Tuning a helical minibinder against Pseudomonas chorismate mutase

The target is chorismate mutase from Pseudomonas, possibly one domain of it: MHPFIPALLLSLGVSACTAASKPATPLDTLLDSVERRLALADGVALLKWDQNMPVQAVARERQILDRVAEAAADHHLEPRRATGFFADQIEASKLVQYALLNRWQLKQQAPDTPRLDLKTALRPQLDALQHQLLIDLQRFDRERPADCARALANAIVERARDPLHELALQRATGRLCEAL

The starting binder has 70 residues: MTDEEIEIALVRIIEKLHRLLRILQIAAEDGDDSETLKRLIRIVRKQLEKAEKFFFQFMESINKGNSKVN

This is the structural model for those sequences.
Amino acid sequence: MHPFIPALLLSLGVSACTAASKPATPLDTLLDSVERRLALADGVALLKWDQNMPVQAVARERQILDRVAEAAADHHLEPRRATGFFADQIEASKLVQYALLNRWQLKQQAPDTPRLDLKTALRPQLDALQHQLLIDLQRFDRERPADCARALANAIVERARDPLHELALQRATGRLCEAL
Amino acid sequence: MTDEEIEIALVRIIEKLHRLLRILQIAAEDGDDSETLKRLIRIVRKQLEKAEKFFFQFMESINKGNSKVN
């Protein structure tokens, strides 16, 4: 009489659910461009640090918004939609600049990184991103998700690296989900 | 509080107001059509505007004390 010894088979089904790469949504494309513009705030802050310049540039900010309003029709955007969104980009960039300048003041030192030239590097990149942001905003508005605020909240949580970056993303999208 | 501690507190307050605004907007997307919710959204937006204005004024006041005057 041989007692049967049950072999315990642990079938560890390793469900490696490799998440299939999904195409970028219009929201993801827009937020990528928003983040690229915010990334230029570091270079702008370094120049303002070196030259002891104020963050607020009221005349230039107005010129930017006037150009955005003039360009809105070419992108099939209402001028107020385009300028409201771009005002949010400007204010988000200023939040980052103030925080960086204050941090460097407290340390009595800014990073020793290569400076980008304002006329030949920073402004051309800012101008290109202005154009791209209007393209991306128009596409987002055309293909707008039904639950815009929920989609945006989830995207910001996923993207945020730290509290300042989260605040900048929140500010940059402050009017994004308003009714059209 | 130090200037750094004040800055951190202001960033956190403004961040929380933004998160509150998103919660209210999600409630509207989920079907809340009340005038009470619409008024709360407007109130929170106004509080964000005020808090941001104070933040910029505070940060600018700190920066004025660190002039590189030769």

The site is mostly helical. Binder helix 1 runs from target N102 and L106, past L167, to the D147–R150 stretch, while helix 2 lies along target L95 and Y98 and ends near target W49. All structures and binding effects here are computed predictions, not experimental findings.

Step 1. If the binder receives R45M and F55Y, it is predicted to bind less strongly. Both sit on helix 2. Methionine gives up the arginine's salt bridge to target E178 and hydrogen bond to the target G174 backbone, while tyrosine still rests on target L95. That makes R45M the likelier cause, though the mutations are not separated.

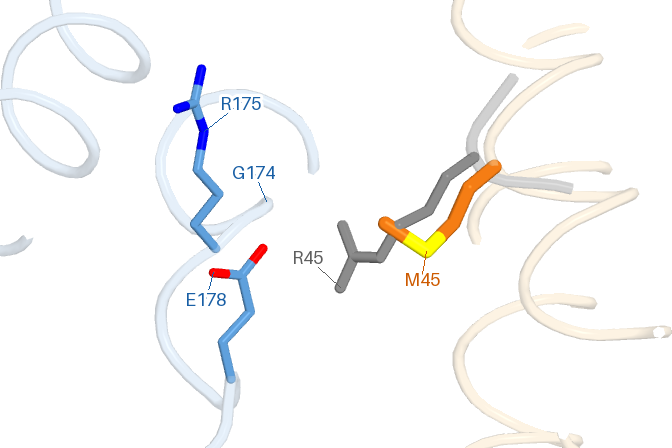
R45M beside target G174, R175 and E178, with the old side chain gray, the new one orange and target residues blue. Throughout, dashed lines are the polar contacts of just the one model drawn; a bond that most other predictions lack is treated as absent in the text.

Step 2. Modelled engagement by the E7K and R45K variant wanes sharply. Beforehand, binder E7 hydrogen bonds to target N102 and binder R45 pairs with target E178. One mutation reverses a charge and the other shortens a basic side chain, but the variant cannot be placed reliably, so no new contacts explain the loss.

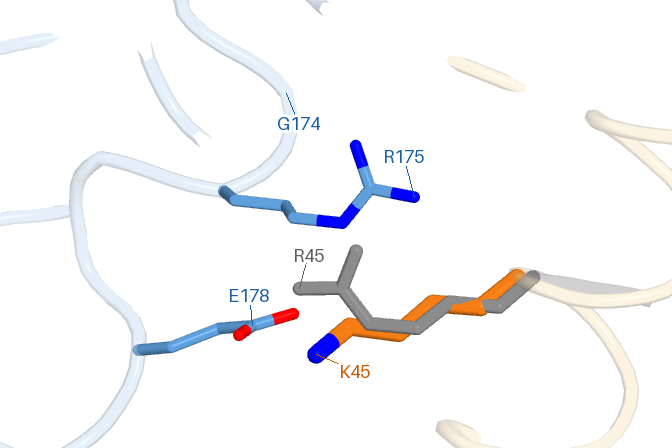
R45K near target G174, R175 and E178, with the variant laid onto the earlier pose.

Step 3. For the I62V and N63W variant, predicted affinity rises. Late in helix 2, the asparagine only grazed the surface, whereas tryptophan lies against target W49, N52, L101 and Q105 and hydrogen bonds to the target M53 backbone. Valine loses the isoleucine's contact with target N102, so the gain probably comes from the large indole filling unused space. Binder F56 and E60 also gain contacts. Both mutations carry forward into the running best.

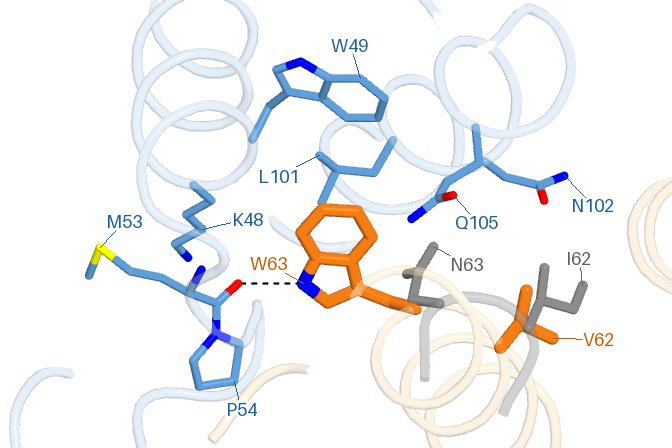
N63W and I62V among target W49, M53, L101, N102 and Q105.

Step 4. Versus the running best, E7T with E29L is predicted to bind far worse. Threonine loses the hydrogen bond to target N102. Binder E29 had hydrogen bonded to the backbone of target C148, A149 and R150, at the start of a helix, where exposed amides suit a carboxylate. Leucine cannot provide such a cap and touches only target D147.

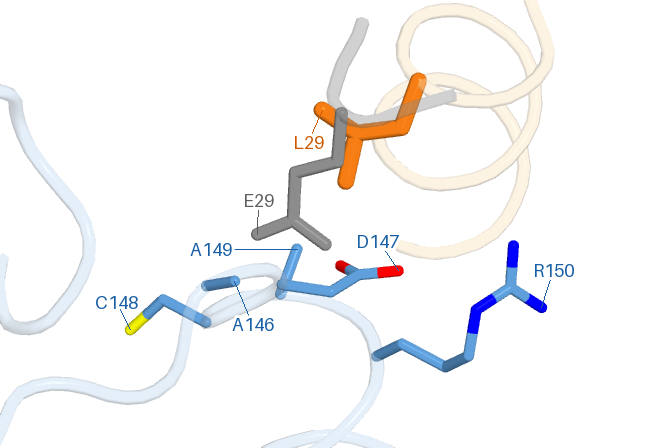
E29L beside target A146 through R150.

Step 5. With H18Q and E60L, the binder is expected to bind less strongly. Glutamine keeps the histidine's contact with target Q170 but loses target R171. Binder E60 had met target P54 and Q56 and hydrogen bonded to target Y98 and the V55 backbone, while leucine merely brushes that tyrosine. Either loss could matter, and new backbone hydrogen bonds to target Q105 apparently do not compensate.

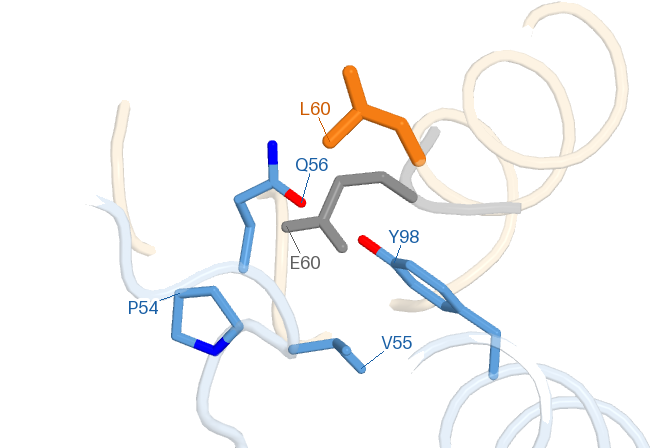
E60L near target P54, V55, Q56 and Y98.

Step 6. Predicted engagement by the R19N and I26E variant weakens. Asparagine gains a hydrogen bond to target Q170, but binder R22 loses its own, along with contacts to target A149 and L152. Glutamate sits against target A149 and R150 as isoleucine did, forming no salt bridge, so it may pay to shed water for little return.

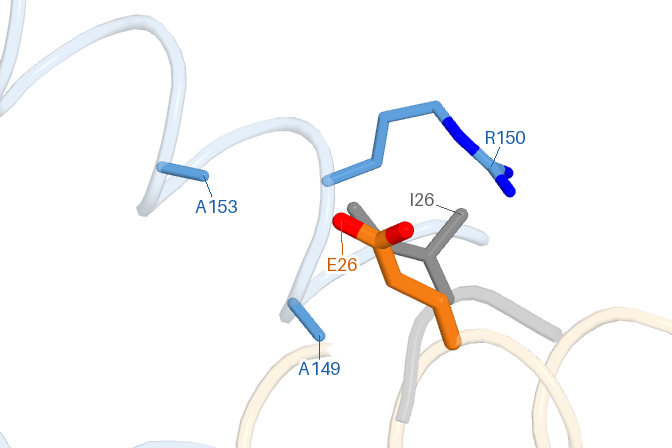
I26E against target A149, R150 and A153.

Step 7. For the D30A and E52N variant, computed affinity stays about level, and neither mutation is kept. The salt bridges from binder D30 to target R150 and from binder E52 to target R171 both disappear. They may be worth little, or removing the negative charge beside target E91 may offset their loss.

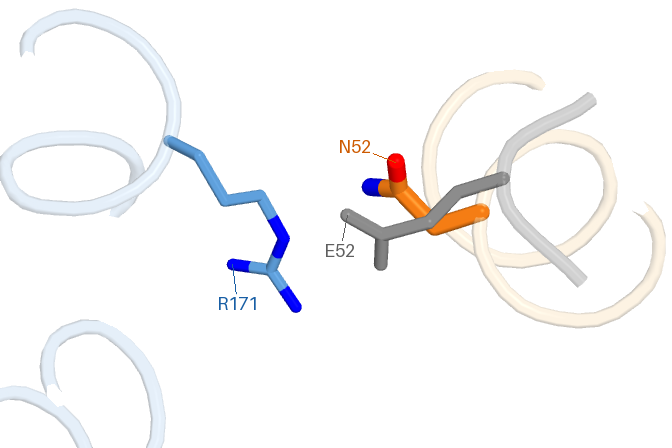
E52N beside target R171.

Step 8. Versus the running best, R19K with E29K binds worse in the prediction. Binder position 19 only skims target E166 either way. At 29, lysine reaches the target A146 backbone but abandons the helix cap, plausibly because its amine cannot accept hydrogen bonds from backbone amides.

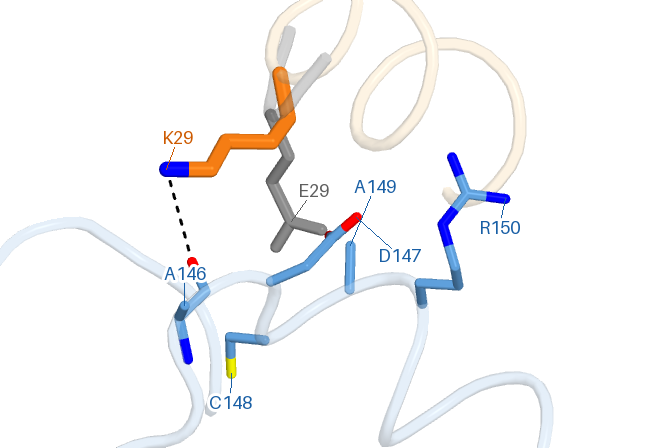
E29K beside target A146 through R150.

Step 9. Given E29Q and F56M, the binder is predicted to hold less tightly. Glutamine keeps the backbone hydrogen bonds to target C148 and A149 but lacks the charge and the bond to target R150. On helix 2, methionine still meets target K94, L95 and Y98 but no longer E91. Both mutations are fairly conservative, and either could be responsible.

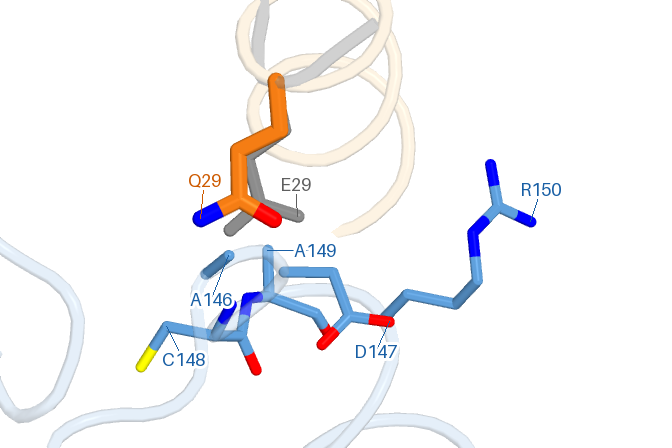
E29Q beside target A146 through R150.

Step 10. Modelled engagement by the Q25I and F56L variant drops steeply. Isoleucine makes firmer contact with target A149 than glutamine did. Leucine retains target L95 and Y98 but loses E91 and K94, suggesting that this surface wants the breadth of a phenyl ring. Binder E7 and R22 also lose hydrogen bonds.

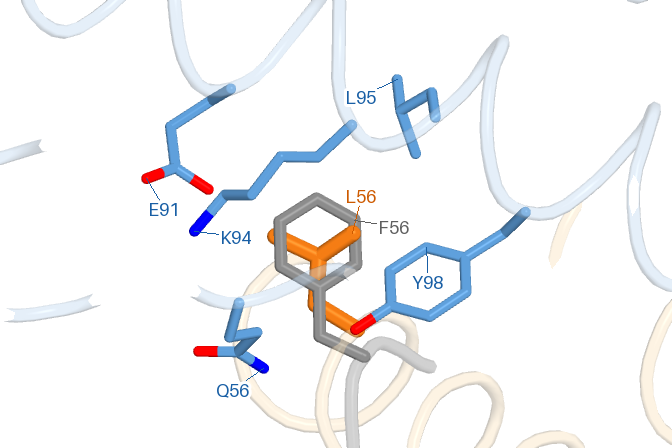
F56L among target E91, K94, L95 and Y98.

Step 11. For the F55H and M59L variant, predicted affinity falls a long way. Binder F55 had covered target L95, and binder M59 had lain against target Y98 and N102. Neither replacement holds a stable contact, and the binder sits differently on the target. This hydrophobic patch probably helps to position helix 2.

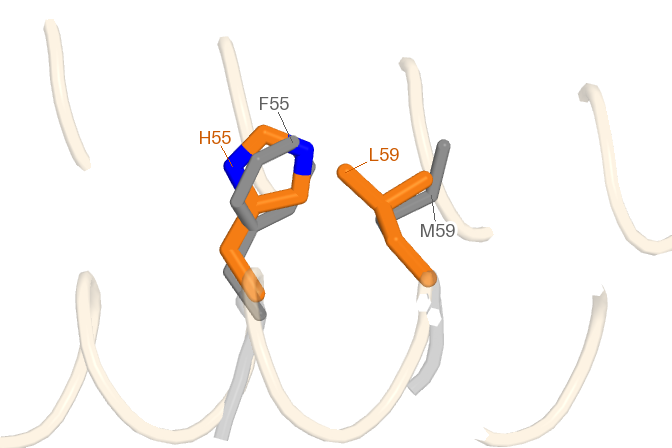
M59L and F55H, with the old binder laid onto the new pose and no target residue close enough to draw.

Step 12. Versus the running best, D30N with R45M is expected to bind worse. The neutral replacements lose the salt bridges to target R150 and E178, respectively. Since removing the binder's D30 charge was tolerated in step 7, suspicion again falls on R45M.

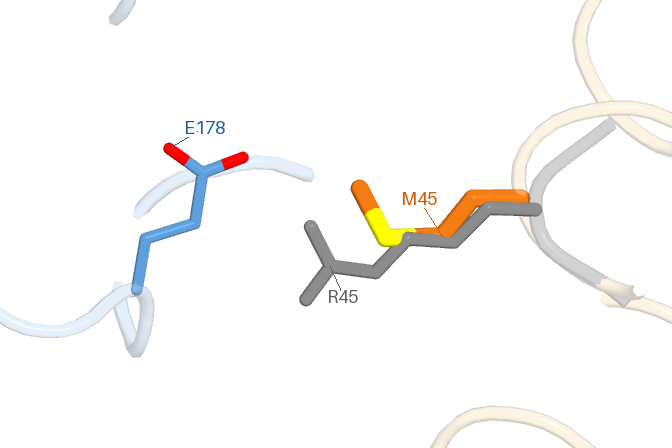
R45M beside target E178.

Step 13. If the binder takes E7L and R19E, it is predicted to bind about as strongly, and the running best stands. Leucine drops the hydrogen bond to target N102, and glutamate ends a marginal contact with target E166. That hydrogen bond looks dispensable, which points toward E29L as the main problem in step 4.

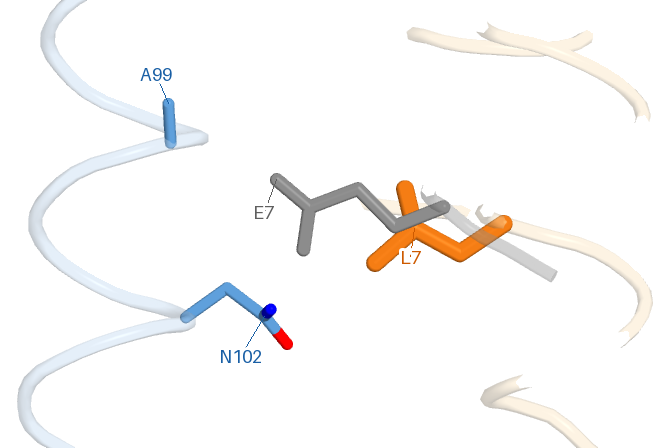
E7L near target A99 and N102.

Step 14. Computed engagement by the E60Q and N66P variant is essentially unchanged, so neither is adopted. Glutamine keeps only its packing against target Y98, while proline trades target Q105 for W49 and N52. The binder's E60 hydrogen bonds seem expendable, hinting that H18Q mattered in step 5, although new contacts here could mask a cost.

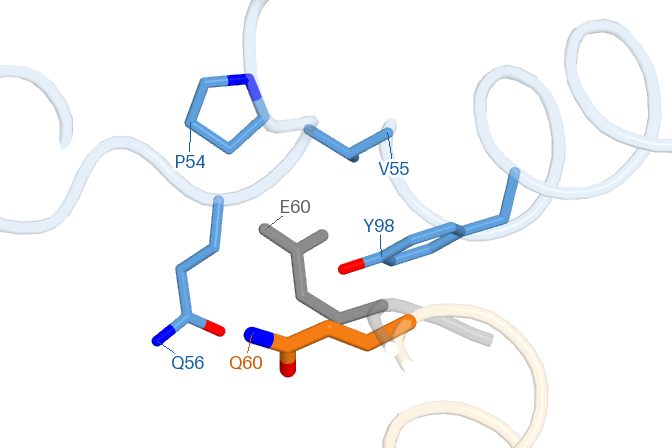
E60Q near target P54, V55, Q56 and Y98.

Step 15. For the D3S and E15V variant, predicted affinity rises greatly. On helix 1, serine hydrogen bonds to target N102 through both side chain and backbone, where aspartate had no lasting contact. Valine removes a negative charge beside target E166 and nestles against target E166 and L167. Binder E7 switches from target N102 to a salt bridge with target R103, and binder V11 gains target P163. Relieved repulsion and new contacts probably both help. The pair joins the running best.

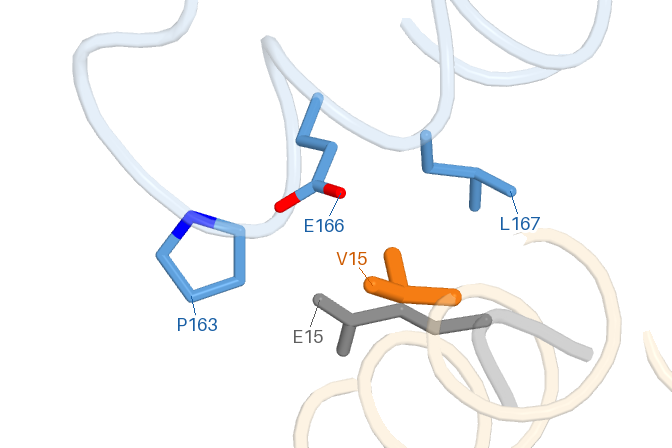
E15V among target P163, E166 and L167.

Step 16. Versus the running best, E60D with N66Y is predicted to bind about equally well and is not retained. The shorter acid preserves the hydrogen bond to target Y98. Tyrosine keeps target Q105 and adds target W49, but binder W63 loses its contact with target Q105, perhaps an even trade.

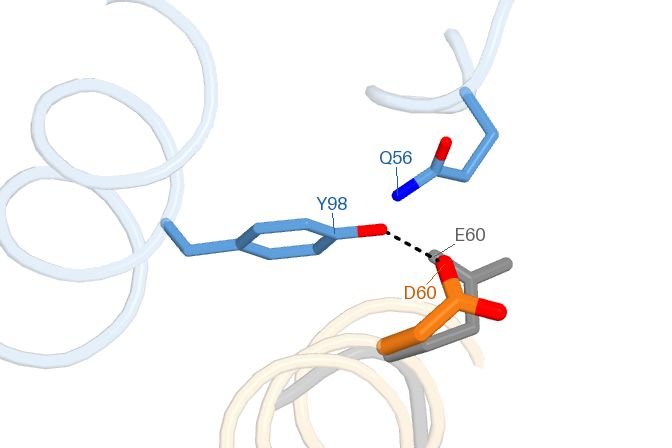
E60D near target Q56 and Y98.

The overall best carries D3S, E15V, I62V and N63W and is predicted to bind far better than the start: MTSEEIEIALVRIIVKLHRLLRILQIAAEDGDDSETLKRLIRIVRKQLEKAEKFFFQFMESVWKGNSKVN

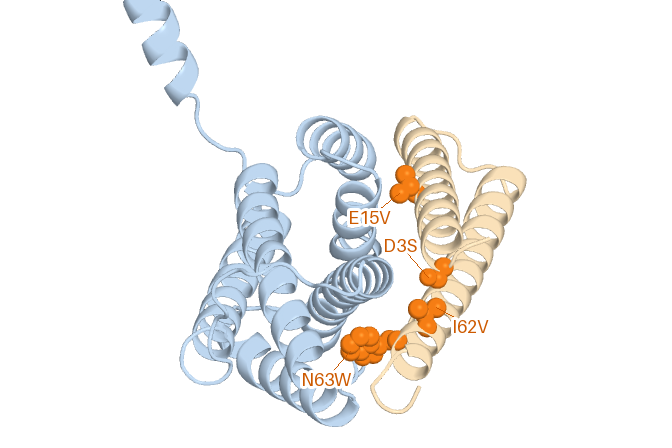
The whole final complex, target pale blue and binder pale orange, with side chains that differ from the start as orange spheres.

Because mutations come in pairs, preferences at single positions remain inferences. On binder helix 1, the predictions favor a small hydrogen bonding residue at 3 for target N102, nonpolar residues at 11, 14 and 15 over target L167, and glutamate at 29 to cap the target helix beginning at C148. Binder H18, R22 and I26 look worth keeping. On helix 2, they favor F55, F56 and M59 across target L95 and Y98, and tryptophan at 63 beside target W49 and L101. Every variant replacing binder R45 fares worse, although it makes no steady contact in the final complex. Binder positions 30, 52, 60 and 66 appear more forgiving. The predictions argue against an acid at binder 15 or 26, replacing the capping carboxylate, and trimming the hydrophobic patch on helix 2.